The target is a DUF4219 domain-containing protein from Endocarpon pusillum, or possibly one domain of it: MDSSYDSSYEKARIPLLKGTEDYFSWSRVMKARLNRLKAWSPIVSDPPVNRGRTKAPITLARFREQFDQLDLDLDTNGWNQRQWDAAYEDYKEEIREFNEWQDKEKMALSEIIERLSPTVLTRMNRYSTPKTLWEALKQAYAAPLITEQLQALQNLLSL

The starting design is a three-helix minibinder of 85 residues: SKRKKLKRIVKLLEKVEKNFRRLFSDDDDDDEDDDKFEHLGFLLKKLAKILKRAAKSKNKKKIKKAIKEAKDIVEEMKEILENSQ

Structure prediction before any mutation:
């Protein structure tokens, strides 16, 4: 029964991102790790929409209050209870989806941060979601490599 | 010779194509980035076609024209990448 493989060993395989020369190897292995942890979706997708909002679901008490305010014409055959049961099931699913997303987001952010050098981390400390952090890292450390290579190409074209 | 220079250019272009694909294979959902990356991809394909055709040509006039067009395309790509901040 050796099901608890040490994830810290797996983390040590990911090189630190120190600069542009590390980006492609770092990003490839980091993406693979986040996929294995089922935490890649917060980097490429938006959070689930909750009642047209991307924020935390309302509290149960607030939800109950809003349901009671619908002022449905009362039906003595139990119609209001059936409406509540259906709405409450939808509300519970909304809570579950938000919590799952939030857990994935926190995991992705933590895993990325753990493999940034102190210099890179300081430069990137204003990004609080994994999606914005990943894009900022790509712009800071991947795009300049392409620009540098295009400049080398342009220099050869000018000779 | 100009043919050796063009072979070096095509080889570097292949490295650029490889790194560009690696940079933009992450399937970002940002609409602004999608439009930018689509245009960059188009320019890169155009650049590759022009330079690979020039590398096979023996016509110095066509090679000179191709190099001029390639310079313009590279400049446009650099501007797009630099203005994506």
């Amino acid at each position: 029964m050796d099901s608890s493989y040490d994830s810290s060993y797996e983390k040590a395989r990911i090189p630190l991102l120190k600069g542009t020369e590390d980006y492609f190897s770092w990003s490839r292995v980091m993406k693979a790790r986040l996929n294995r942890l089922k935490a890649w979706s917060p980097i490429v997708s938006d959070p689930p929409v909750n009642r047209g909002r991307t924020k935390a679901p309302i509290t149960l008490a607030r939800f109950r209050e809003q349901f009671d305010q619908l002022d449905l014409d009362l039906d003595t055959n139990g119609w209001n209870q059936r409406q509540w049961d259906a709405a409450y099931e939808d509300y519970k699913e909304e809570i579950r989806e938000f919590n799952e997303w939030q857990d994935k987001e926190k995991m992705a952010l933590s895993e990325i941060i753990e493999r940034l050098s102190p210099t890179v981390l300081t430069r990137m400390n204003r990004y609080s979601t994994p999606k914005t952090l990943w894009e900022a890292l790509k712009q800071a450390y991947a795009a300049p490599l392409i620009t540098e290579q295009l400049q080398a190409l342009q220099n050869l074209l000018s000779l | 010779s100009k043919r050796k220079k063009l072979k070096r250019i095509v080889k570097l272009l292949e490295k650029v194509e490889k790194n560009f694909r690696r940079l933009f294979s992450d399937d970002d959902d940002d609409d602004e980035d999608d439009d930018k990356f689509e245009h960059l991809g188009f320019l890169l394909k155009k650049l590759a076609k022009i330079l690979k055709r020039a590398a096979k040509s023996k016509n110095k006039k066509k090679i000179k024209k191709a190099i001029k067009e390639a310079k313009d395309i590279v400049e446009e790509m650099k501007e797009i990448l630099e203005n994506s901040q």

The site lies mainly along the target's C-terminal helix, where hydrophobic I146, L150, L153 and L157 run beside polar Q149, Q151 and Q154. Target F24, from another helix, adjoins one end. The binder meets this surface with helices 1 and 3. Every structure and binding outcome described here is computed, not measured. Substitutions always refer to the binder, and each variant is built from and compared with the best design so far, called the template.

The first variant combines F20→Q in helix 1 with D29→K in a loop. F20 grazes target I146, while D29 has no stable partner. When this pair is evaluated, the result is predicted to be a far looser binder than the template. No reliable bound arrangement emerges. A polar amide may be unwelcome beside I146, although the charge reversal could also contribute.

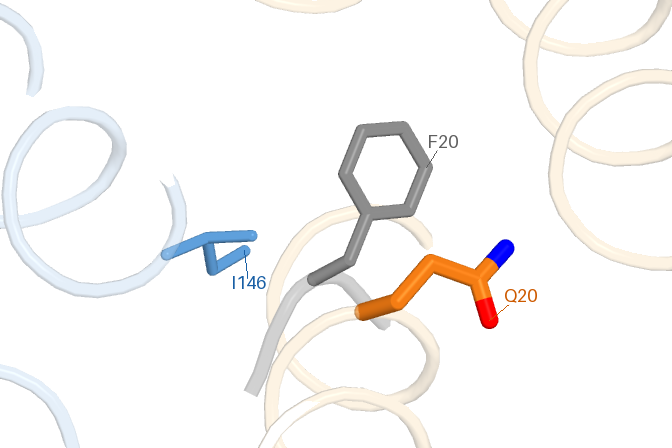
F20→Q beside target I146, with the old side chain in gray, the new in orange and target residues in blue. These views use one predicted model apiece and draw its polar contacts as dashes; the text goes by what most predictions agree on, which may be fewer bonds.

L23→E and K78→S alter both contact helices. L23 rests against target F24, A142 and I146, and K78 lies on target L150 while hydrogen bonding to Q151 and Q154. Against the target, this variant is predicted to perform far worse than the template. Its placement is uncertain, but burying a carboxylate among hydrophobic groups and removing the lysine's reach are both plausible costs.

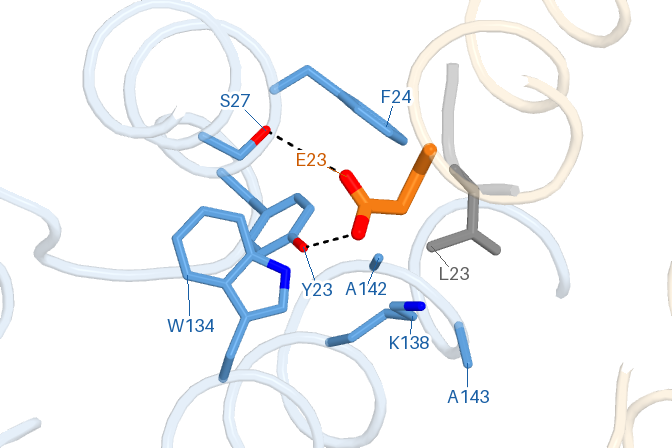
L23→E among target residues including F24, K138, A142 and A143.

L23→F, made alone, puts an aromatic ring in place of the leucine that touches target F24, A142 and I146. The modelled interaction is essentially undisturbed by the substitution. The ring meets target K138, A142, A143 and I146, and binder R22 gains a hydrogen bond to the backbone of target F24. The pocket appears to accept a larger hydrophobic group without clear benefit in this template, which is retained.

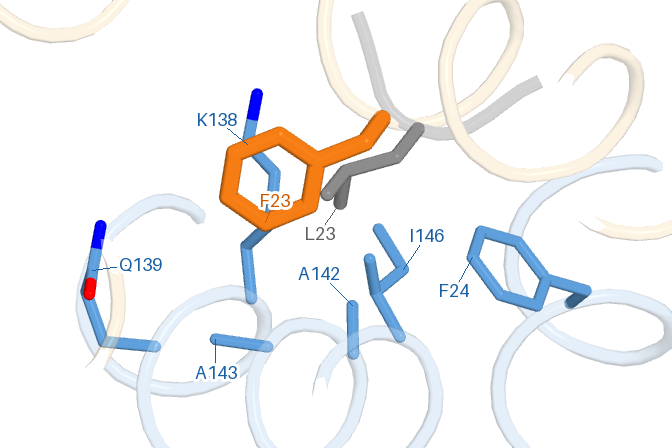
L23→F with target F24, K138, Q139, A142, A143 and I146.

A70→N enlarges a small helix 3 residue that sits against target L157. The predicted consequence is that binding worsens. The variant cannot be placed with confidence, so its contacts are unknown; a larger, polar side chain probably fits poorly next to the leucine.

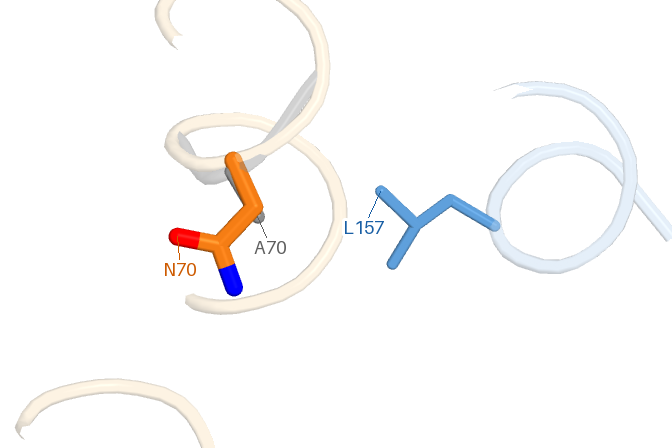
A70→N near target L157, with the variant superimposed on the template's pose.

K5→Y and L81→E act at opposite ends of the site. K5 touches target L159 and hydrogen bonds to its backbone, while L81 leans on target I146. The resulting design is expected to bind far more loosely than the template, and no dependable complex is obtained. A charge beside I146 is a likely liability, but the tyrosine's effect cannot be separated from it.

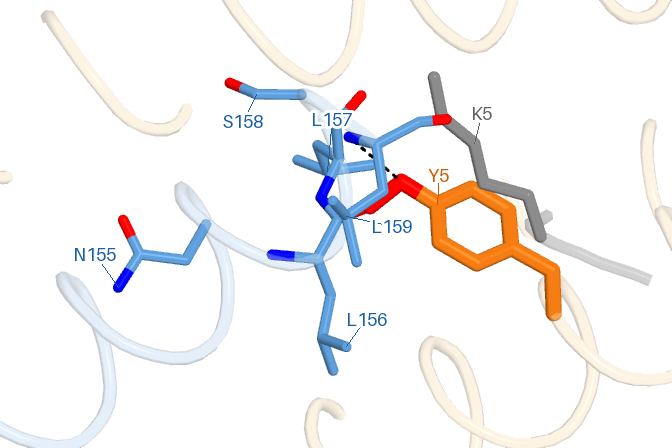
K5→Y alongside target residues N155 to L159.

D33→K accompanies L81→V. D33, in helix 2, has no persistent target contact, whereas L81 meets target I146. In prediction, this variant performs on par with the template. V81 skims target A143, I146, T147 and L150, and K33 lies near the like charge of target K138. Binder D26 gains contact with target W40, while binder K78 loses its hydrogen bond to target Q154. A smaller hydrophobic residue seems tolerable at position 81, but neither substitution is kept.

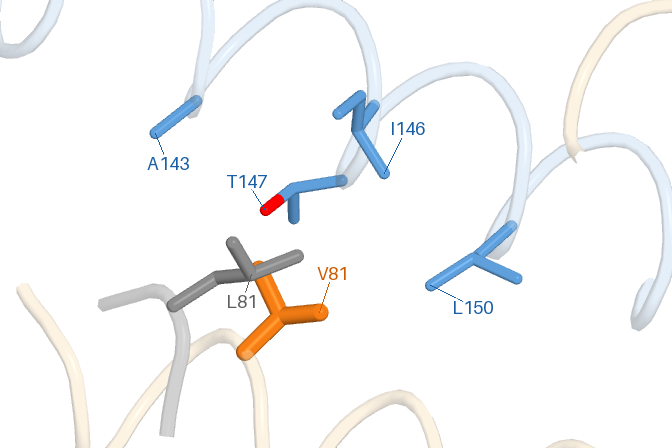
L81→V with target A143, I146, T147 and L150.

D28→N neutralizes a loop residue with no steady partner, and E75→R replaces a glutamate hydrogen bonded to target Q154. These substitutions leave the computed interaction much as it was, and the template stands. N28 remains unengaged and R75 only brushes Q154, suggesting that the original hydrogen bond is worth little, as is common where water competes.

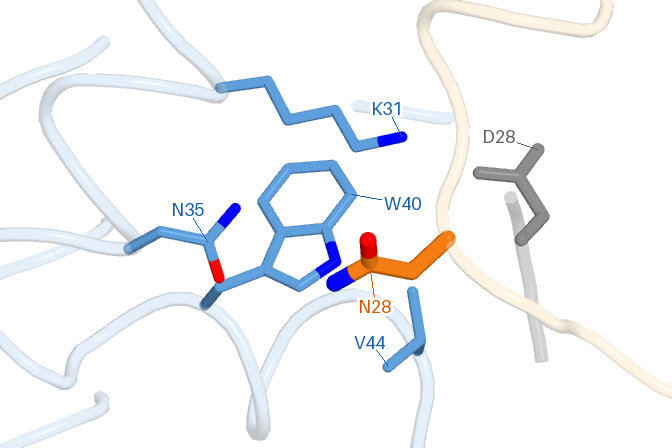
D28→N near target K31, N35, W40 and V44, with the template superimposed on the variant's pose.

D33→M is paired with V74→S. D33 makes no regular contact, but V74 nestles among target L150, L153 and Q154. For this pair, predicted binding worsens, and the bound arrangement is unresolved. Serine is the likelier cause, since it offers a small hydroxyl group to a leucine-rich surface, although no variant tests it alone.

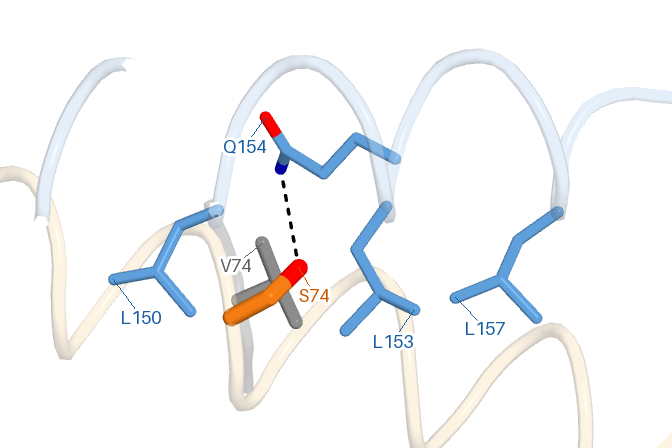
V74→S facing target L150, L153, Q154 and L157.

S25→Q lengthens a loop residue that does not consistently reach the target. The resulting design is predicted to bind about as tightly as the template and is not adopted. Glutamine finds no lasting partner either, which probably explains the indifference.

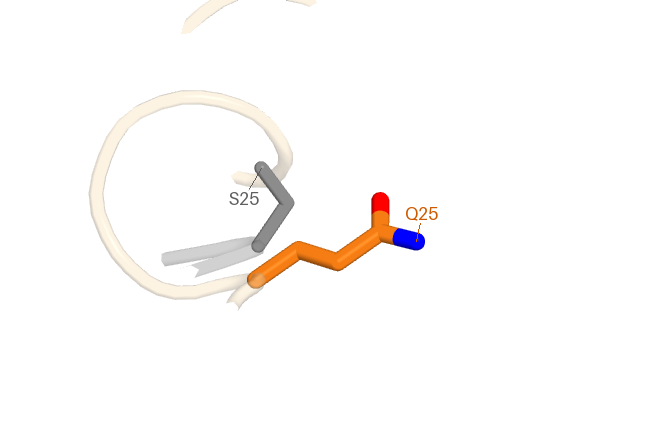
S25→Q, with no target residue near enough to be shown.

V16→I and F20→L change neighbouring turns of helix 1, where V16 contacts target Q149 and F20 lightly touches target I146. Against the target, this variant is predicted to perform better, and it becomes the template. I16 reaches target L150 as well as Q149, and L20 settles against I146. Binder L12 and N19 gain contacts with target Q149 and I146 respectively, though binder I9 and A70 lose target L157. The aliphatic pair plausibly fits the middle of the site more closely, but neither substitution can be credited alone.

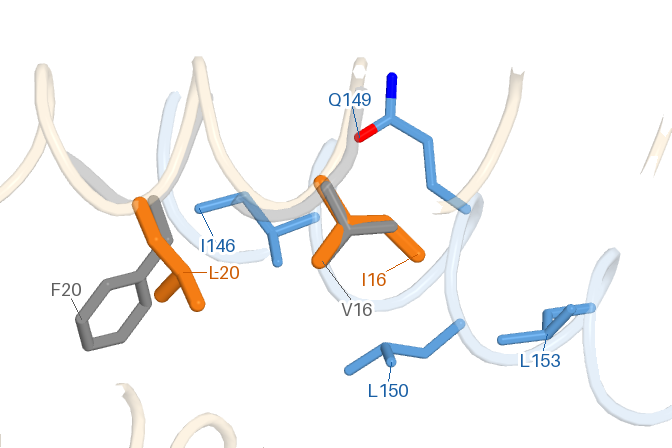
V16→I and F20→L against target I146, Q149, L150 and L153.

K71→R conserves the charge of a residue that touches target L157 and S158, hydrogen bonds to S158, and bonds through its backbone to target Q154. The modelled interaction is undisturbed by the exchange, so lysine stays. R71 lies against Q154 and L157 and adds a bond to the Q154 backbone, but gives up S158. Elsewhere, binder D26 forms a salt bridge with target K138 and binder L23 leaves target F24. Gains and losses may cancel.

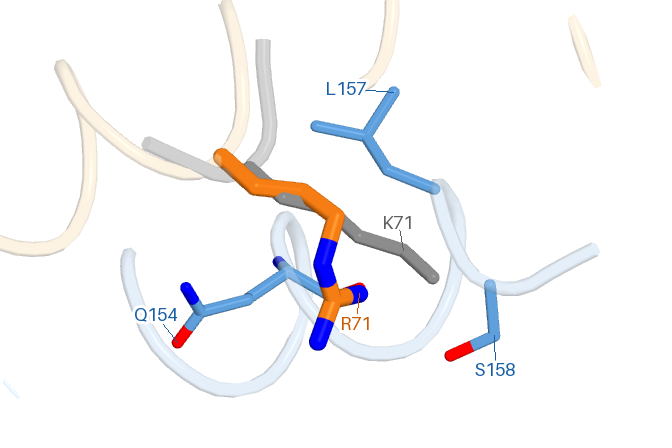
K71→R beside target Q154, L157 and S158.

L23→F is now made in the template carrying I16 and L20, where L23 contacts target F24, K138 and I146. Here predicted binding improves, and the substitution is carried forward. F23 lies against target K138, A142, A143 and I146, and its backbone hydrogen bonds to K138. In the adjoining loop, binder D26 forms a salt bridge with K138 and binder D27 reaches target V44. Because the same substitution was neutral earlier, its benefit seems to depend on the changes at positions 16 and 20, perhaps through how helix 1 is seated.

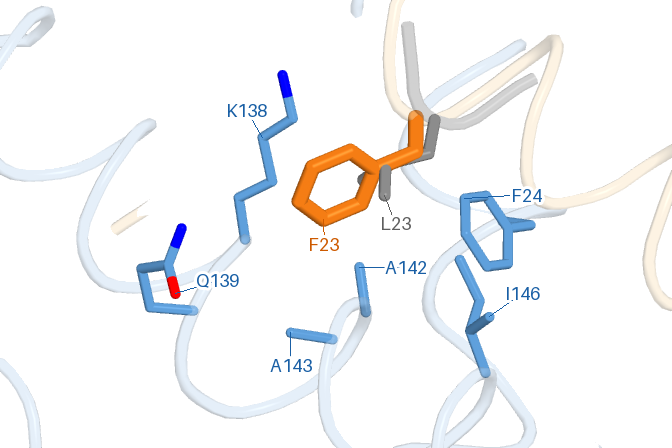
L23→F surrounded by target F24, K138, Q139, A142, A143 and I146.

I16→T keeps a branched side chain at the position that spans target Q149 and L150, but makes it smaller and polar. The result is predicted to be a far looser binder than the template. T16 retains Q149 but not L150, binder I9 and V74 both lose target L153, and binder D27 loses target V44. This single substitution suggests that hydrophobic bulk at position 16 supports packing well beyond its immediate neighbours.

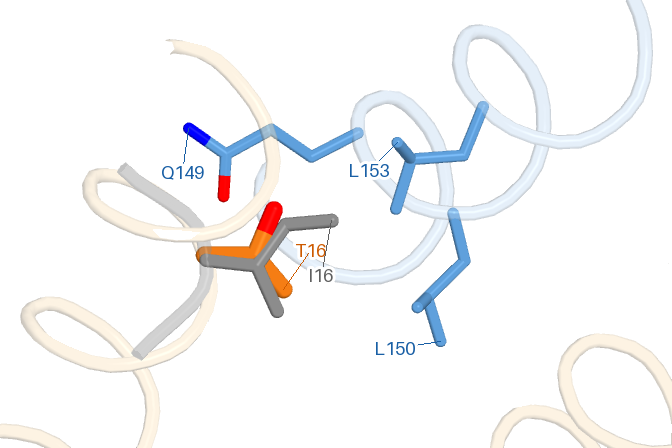
I16→T with target Q149, L150 and L153.

E75→A trims a glutamate that, in this template, only grazes target Q154. The variant is computed to perform on par with the template and is set aside. Alanine makes similarly marginal contact. Together with the earlier arginine, this implies that position 75 contributes little.

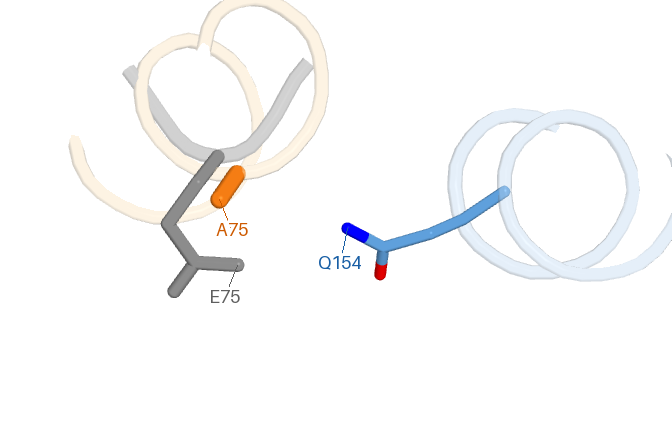
E75→A next to target Q154.

L12→Y and L47→K replace two leucines: L12 sits against target Q149, A152 and L153, and L47, in helix 2, just reaches L153. Owing to this pair, the predicted interaction is undermined. Y12 trades Q149 for target L156, and K47 has no stable target contact. Binder I9 shifts from target L153 to L157, while binder N19 loses target I146. The bulky ring may displace helix 1, or the lysine may disturb hydrophobic packing between the binder's helices.

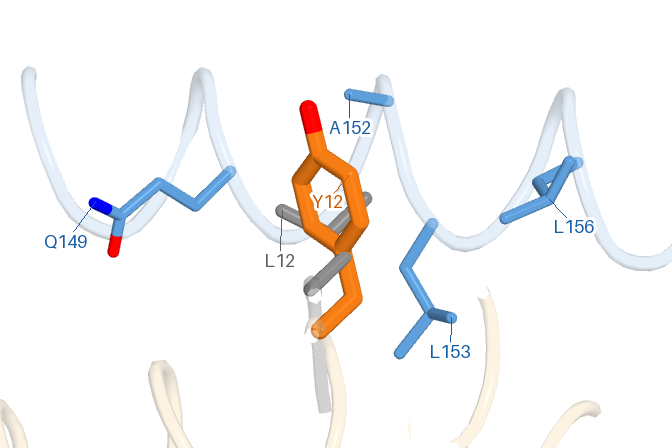
L12→Y among target Q149, A152, L153 and L156.

R22→M is combined with I67→A. R22 touches target F24 but lies near the like charge of target R28, and I67 contacts target L157. The computed consequence is improved binding, and both substitutions enter the template. M22 rests against both F24 and R28, and A67 still meets L157, although binder K71 loses that leucine and binder V74 loses target L153. Relief of charge repulsion by a flexible nonpolar side chain is a reasonable explanation, but the alanine's share is unknown.

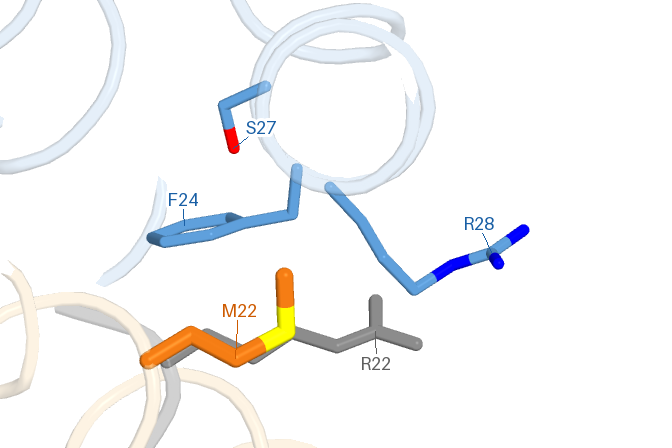
R22→M beside target F24, S27 and R28.

A67→E and M77→F alter helix 3 residues that contact target L157 and L150 respectively. The resulting design is expected to be as tight a binder as the template, which remains in place. Each new side chain keeps its predecessor's partner, while binder L20 loses target I146. Position 67 appears permissive, possibly because a carboxylate near the end of the site can face solvent, and phenylalanine preserves the nonpolar character of position 77.

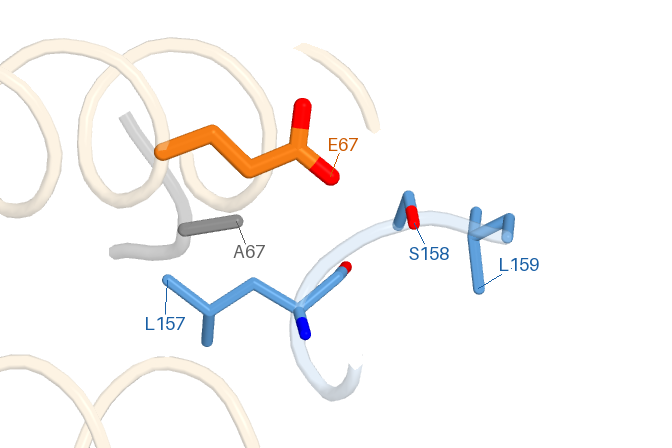
A67→E near target L157, S158 and L159.

M22→N and M77→S exchange two methionines for short polar residues. M22 lies against target F24 and R28, and M77 against target L150. This variant is predicted to perform far worse than the template. N22 keeps F24 and hydrogen bonds to target S27 but loses R28, while S77 still touches L150. The new bond apparently cannot compensate for reduced nonpolar surface, though the contacts alone explain neither the size of the loss nor which position is responsible.

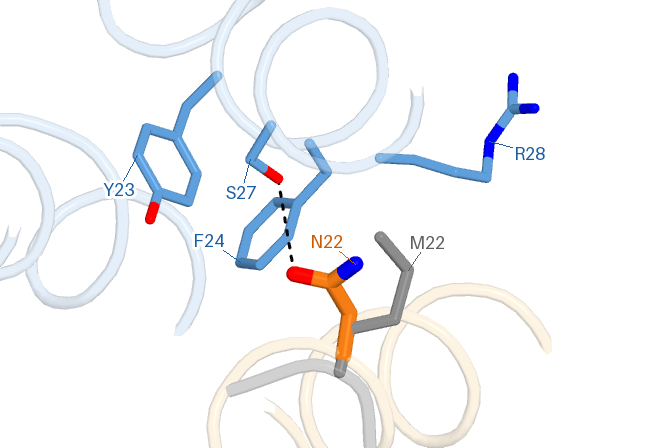
M22→N with target Y23, F24, S27 and R28.

The best design overall carries V16→I, F20→L, R22→M, L23→F and I67→A, and is predicted to bind far better than the starting design, with a confidently modelled interface. Its sequence is: SKRKKLKRIVKLLEKIEKNLRMFFSDDDDDDEDDDKFEHLGFLLKKLAKILKRAAKSKNKKKIKKAAKEAKDIVEEMKEILENSQ

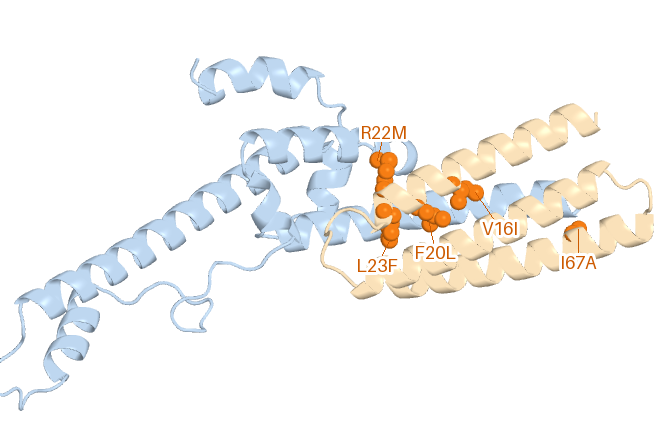
The final complex, with the target in pale blue, the binder in pale orange and side chains that differ from the start as orange spheres.

For this target, the predictions favor a continuous nonpolar face laid along the C-terminal helix. On binder helix 1, this means aliphatic residues of moderate size: I9 and L12 at target L153, I16 across target Q149 and L150, and L20 at target I146. With I16 and L20 present, an aromatic residue at position 23 suits the pocket by target K138, A142 and A143, and a long uncharged residue at position 22 appears to suit target F24 and R28. Binder V74, M77 and L81 complete the face from helix 3, with some latitude in size at 77 and 81. Polar contacts border it, linking binder N19 to target Q149, binder K78 to target Q151, and binder D26 to target W134 and K138.

Binder positions 25, 28, 67, 71 and 75 tolerate the substitutions tried. The predictions disfavor polar replacements within the nonpolar face, most directly at positions 16 and 70 and, on the weaker evidence of paired substitutions, at 20, 23, 47, 74, 77 and 81. A bulky ring at position 12, and either a positive charge or a short polar side chain at position 22, are probably also best avoided.